# Mutating a nanobody against a DUF4348 domain-containing protein

The target was a DUF4348 domain-containing protein from Aeromonas.

Target sequence: MKIPQLFKLVILLFMSSQCIAESCPADSFDDFSRIFINEIEVQTRYTAKPVDIVFYQDLDGDIKEVNESRFFKLSDFPVVSSKGADGDREIKIDKDNLEAVIKGRDSGYQVSLSFSKKDKCWYLVKITDHSM

Starting nanobody, numbered sequentially along the chain: QVQLVESGGGLVQAGGSLRLSCAASGFTFSLYRMAWFRRAPGKEREFVAAISQNGVKTFYTDSVKGRFTISRDHAKNTVSLQMNSLRPEDTAVYYCATPNIIGDRYYWGQGTRVTVSA

Structure prediction before any mutation:
């Protein structure tokens, strides 16, 4: 009876770890946004599948909005950072619009993250690339 | 697939000029911002310059403002970096880059070496 008991013990420990790992990173949007931007593991878990992508094209003076939906692979993360190849970035959190705006100091980088609450946890649902 | 090929690097005396070029292929060039980065020996890659999709907006790191000019040519699918008044501290491998629309990632060229002697 040792193999069945060991198997039951392994299942129980695994289920306990899964329950702990499924709790939300934070309750408030402000706390969640800060954690999300700074922790790859939070980004990988709390990005919607699919996530909406918005960017802009300038075609002969006409600004056109482009909308896509994508499934990010693990290798696509991080989707944002407080520091990039372009150096330090400014972060503004707008809790009224459930957005975080990340802006490069000198590079023209500007990205907005839009969040929505699903069940009881916050998820990234849209990325808007304003870098024009 | 996306390819970025830099050229125009070389050895130049301080105060001199070089023009770097980047040939782009494997994507719709006019839809993407383009950038130049550089890596000096023993240092991390740093931002140099960027240009918007239509070429109207340009961005420069402070140490190159007034000396470097980024431009693009949609007919030739090229981005260029005119480097004037070169200094020894501009010595680096220069990389052409375009940001991925999704995520905080870049497609990189292999680089072209610029050496500025005193």

Every structure and effect described here was predicted, and none was measured.

1. The modeling suggested that F59E greatly loosened binding relative to the starting design, which served as the first reference. F59, in the binder's CDR2, had rested against target S107 and G108, and the variant could not be placed reliably on the target. An aromatic ring can lie flat against such a small-residue loop, whereas glutamate probably offered less surface and a charge that was costly to bury.

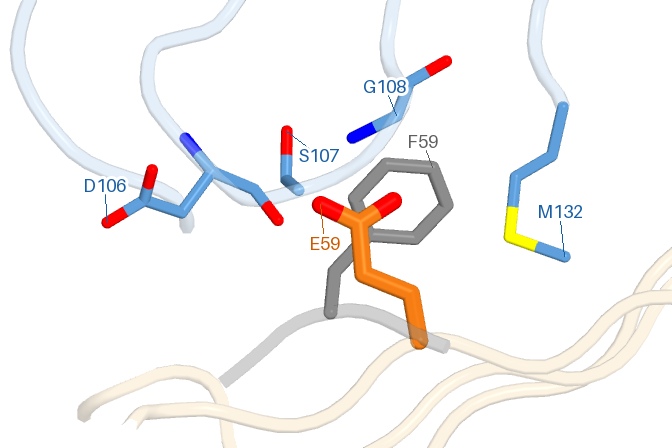
F59E near target D106, S107, G108 and M132, with the old side chain in gray, the new one in orange and target residues in blue. In every panel, a dashed line is a polar contact in that particular model; the text counts only contacts that most of the models share.

2. The predicted effect of I102Q on binding, judged against the reference, was a large reduction. This CDR3 isoleucine had contacted target I53, R70 and F72. No dependable complex emerged for the variant, but a polar amide plausibly fitted poorly against this largely hydrophobic patch.

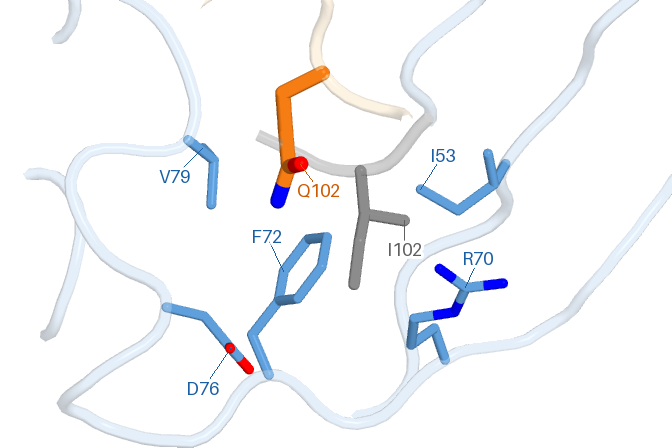
I102Q with target I53, R70 and F72.

3. The S52M variant was compared with the reference, and its predicted binding was worse. S52 in CDR2 had only grazed target M132. The position of the methionine remained uncertain, though one possibility was that the site had too little room for a longer side chain.

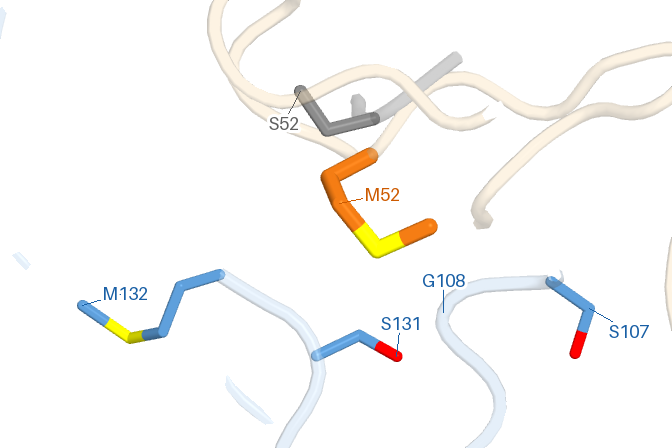
S52M with target S107, G108, S131 and M132.

4. In the computational screen, R33N together with R105A was predicted to weaken binding. R33 in CDR1 had formed a salt bridge with target D129 and had both packed against and hydrogen-bonded to target S131. R105 in CDR3 had donated a hydrogen bond to the backbone of target S75. The shorter replacements probably could not reach these partners, but the variant gave no trustworthy structure, and the two effects could not be separated.

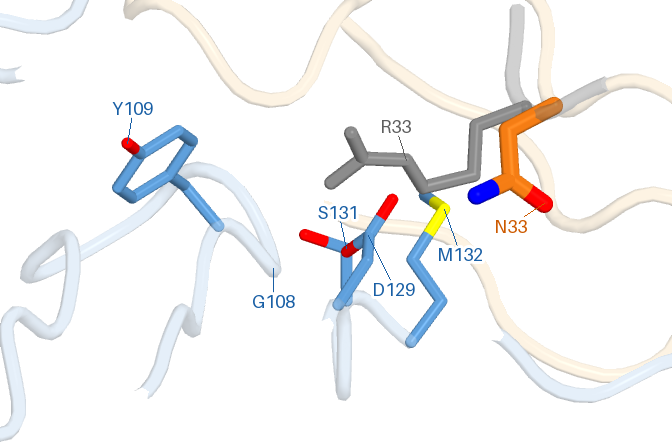
R33N with target Y109, D129, S131 and M132.

5. Modeling indicated that S52W loosened binding compared with the reference. Tryptophan replaced the small CDR2 serine at the edge of target M132, and again no clear binding arrangement emerged. With both a flexible and an aromatic replacement faring worse, the serine's sparse contact seemed unlikely to signal a cavity waiting to be filled.

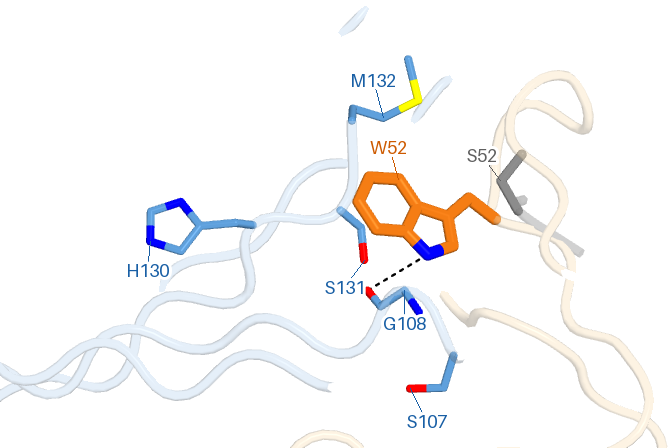
S52W with target S107, G108, H130, S131 and M132.

6. The computed effect of G103L combined with Y106G was a large reduction in binding relative to the reference. In CDR3, G103 had lightly brushed target D76, P78 and V79, while Y106 had leaned on target A85. The pair added bulk at one site and removed an aromatic ring at the other. The new contacts could not be established, and this variant alone did not show which change was responsible.

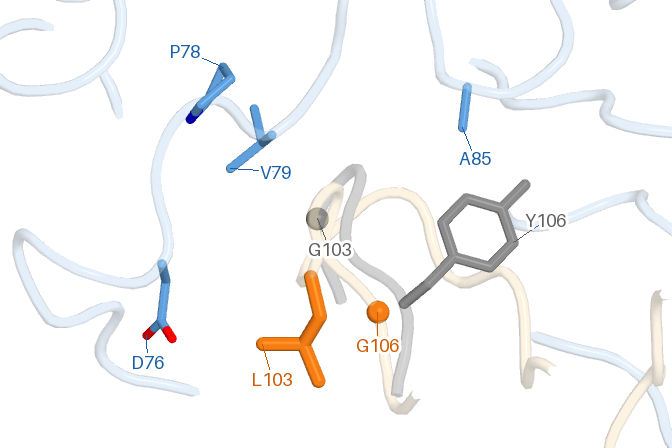
G103L and Y106G laid onto the earlier design's pose, with target D76, P78, V79 and A85.

7. When R33Q was assessed against the reference, its predicted binding was worse. Glutamine can form hydrogen bonds, but it lacks the positive charge with which this CDR1 arginine had paired with target D129. Lost charge or reach was a reasonable explanation, although there was no reliable model of the variant to confirm it.

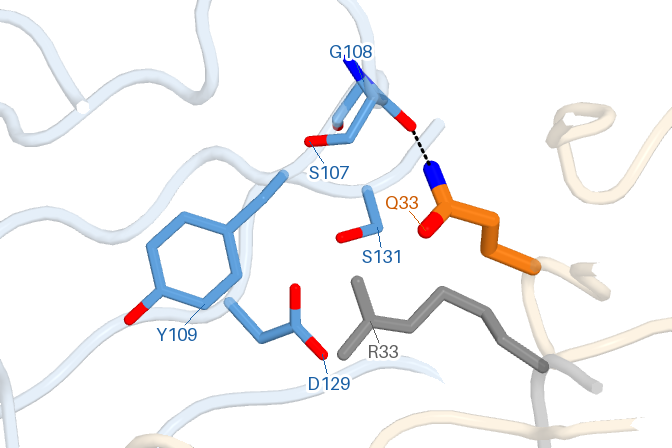
R33Q with target Y109, D129 and S131.

8. In the screen, G103L alone was predicted to strengthen binding greatly. Where glycine had hardly met the target, leucine packed against target D76 and V79, and binder R105 gained a hydrogen bond to the backbone of target D76. The added side chain probably filled unused space and may have steadied CDR3. This result also pointed to Y106G as the damaging mutation in variant 6, at least in the presence of leucine. The G103L design became the reference.

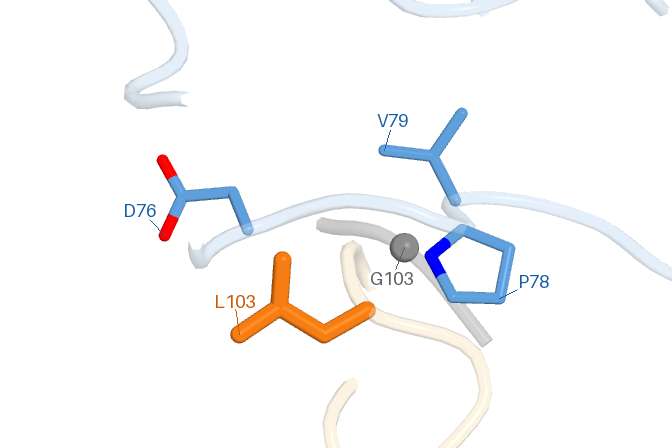
G103L with target D76, P78 and V79.

9. The modeled complex suggested that N54T left binding about the same as in the new reference. N54 in CDR2 had packed against target D58 and hydrogen-bonded to it, whereas threonine kept only the packing. The hydrogen bond apparently contributed little, as often happens where water can take over the role. The mutation was not retained.

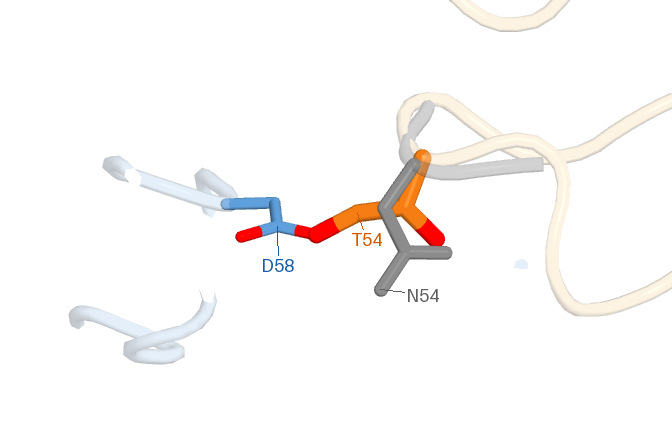
N54T with target D58.

10. The predicted effect of L31V with R105S, judged against the reference, was a reduction in binding. L31 in CDR1 had packed against target Q57, while the shorter valine merely skimmed target L59. Binder R105 had hydrogen-bonded to the backbone of target D76 and F77, while serine made no lasting contact. Binder K57 also lost its packing against target M132. Both shortened side chains gave up contacts, so neither could be singled out.

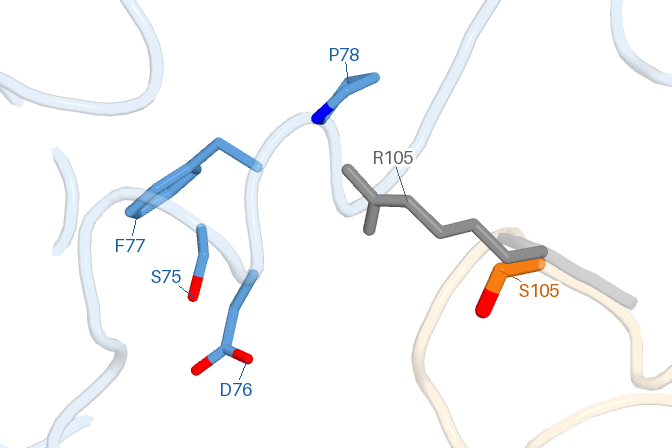
R105S with target S75, D76, F77 and P78.

11. The R105P variant was weighed against the reference, and its computed binding was far worse. Proline cannot donate the hydrogen bonds that arginine had made to the backbone of target D76 and F77. It also restricts the binder's own backbone and may have distorted CDR3, although the bound structure was too uncertain to show this.

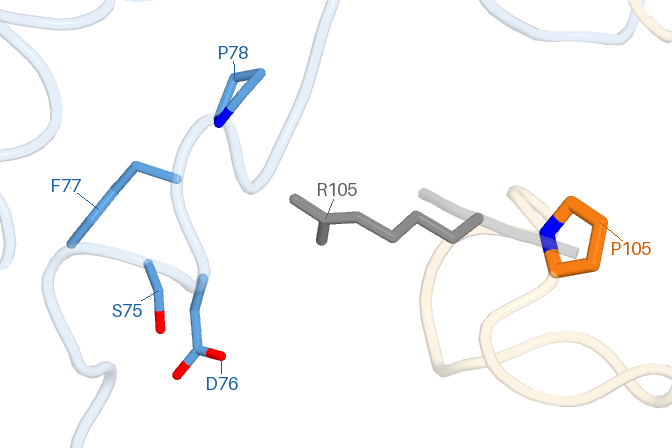
R105P with target S75, D76, F77 and P78.

12. In the screen, I102G was predicted to strengthen binding. Isoleucine had packed against target I53 and F72, whereas glycine made only glancing contact with these and with target R70, V79 and I127. Binder D104 gained packing against target V79, and binder K57 lost its packing against target M132. The contacts alone did not explain the gain. Glycine may have let CDR3 settle more comfortably around L103, without introducing the polar group that glutamine had brought to the starting design. I102G was carried forward with G103L as the reference.

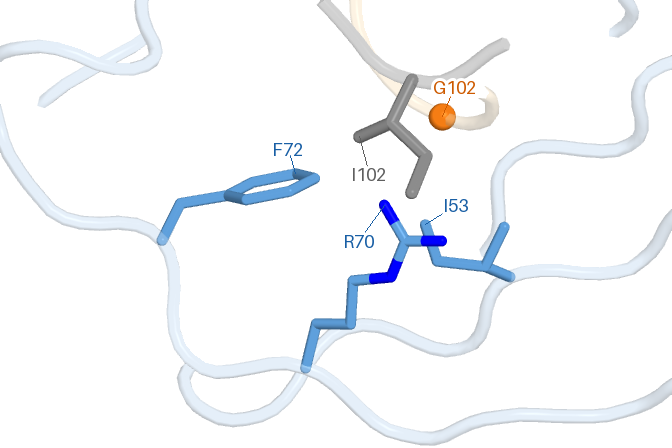
I102G with target I53, R70 and F72.

13. The modeled complex suggested that N54R with K57Q, both in CDR2, tightened binding relative to the reference. R54 replaced asparagine's hydrogen bond to target D58 with a salt bridge and extended its packing to target D60 and G61. Neighboring binder Q53 gained packing against target D58 and a hydrogen bond to its backbone. Binder position 57 only grazed target M132, before and after. A long, positive side chain beside two aspartates was the likelier source of the gain, but neither mutation was tested alone. Both joined the reference.

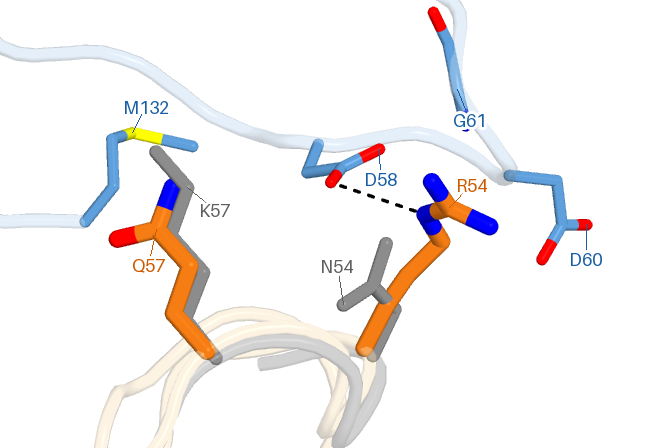
N54R and K57Q with target D58, D60, G61 and M132.

14. The predicted effect of R105Q on binding was roughly neutral. In the reference, this CDR3 arginine had hydrogen-bonded to the backbone of target S75, D76 and F77 and packed against D76. Glutamine kept only the bond to S75. Binder R33 also lost its salt bridge with target D129 and its bond to the backbone of target S131, gaining one to the backbone of target S107. A flexible hydrogen-bond donor thus seemed sufficient at position 105, even without a charge. The reference was unchanged.

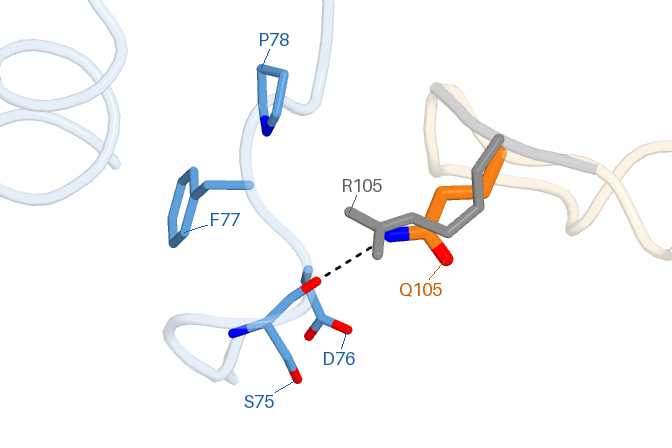
R105Q with target S75, D76, F77 and P78.

15. The R105Y variant was compared with the reference, and its predicted binding was far worse. Tyrosine held no steady contact, giving up all of arginine's interactions with target S75, D76 and F77. Binder R33 again lost its salt bridge with target D129 and its bond to the backbone of target S131, this time with no replacement. Since R105Q had tolerated those two losses, the likelier problem was that a rigid ring could not direct a donor toward the target backbone. The mutation was not retained.

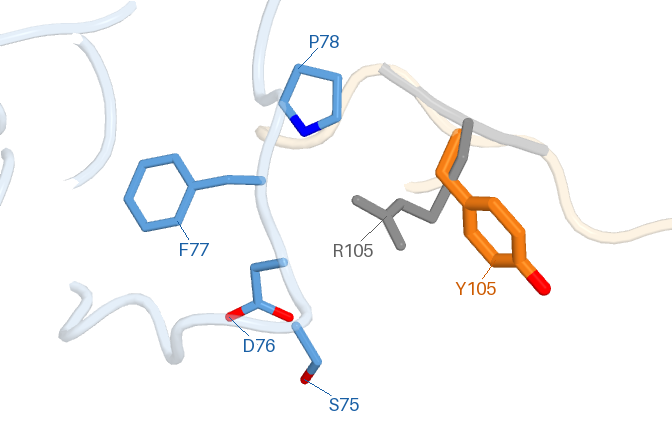
R105Y with target S75, D76, F77 and P78.

The best design was variant 13, which carried N54R, K57Q, I102G and G103L. It was predicted to bind far better than the starting nanobody, and its interface was modeled with confidence.

Final sequence: QVQLVESGGGLVQAGGSLRLSCAASGFTFSLYRMAWFRRAPGKEREFVAAISQRGVQTFYTDSVKGRFTISRDHAKNTVSLQMNSLRPEDTAVYYCATPNIGLDRYYWGQGTRVTVSA

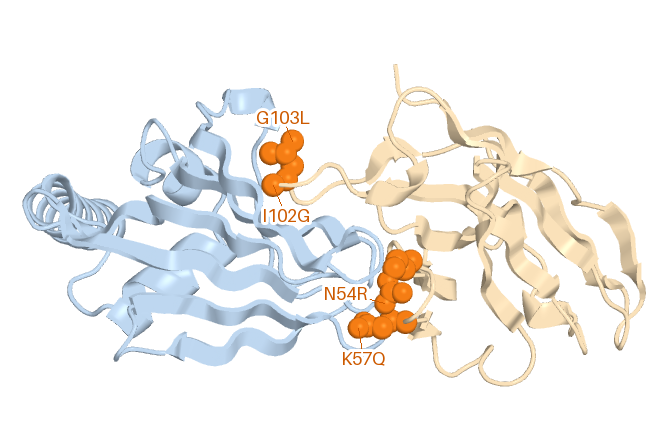
The whole final complex, with the target in pale blue, the binder in pale orange and the side chains that differ from the start as orange spheres.

For this target, the predictions favored a CDR3 with glycine at 102 beside a hydrophobic leucine at 103, which in the final model lay against target F72 and D76. They also favored keeping tyrosine at 106 against target A85, and a long, flexible donor at 105, arginine or glutamine, to reach the target backbone around S75. Binder D104 formed a salt bridge with target R89, while binder I101 and framework F37, F47 and W108 supplied packing, though none of these was varied.

In the binder's other loops, the predictions favored arginine at 33 near target D129, a small residue at 52 and phenylalanine at 59 against target S107 and G108. Arginine at 54, tested only alongside glutamine at 57, appeared to suit the acidic stretch at target D58 and D60. The changes to avoid, by these predictions, were a shorter neutral amide at 33, bulk at 52, glutamate at 59, glutamine at 102, proline or tyrosine at 105 and glycine at 106. Alanine and serine at 105 were also suspect, although each was tried only with a second mutation.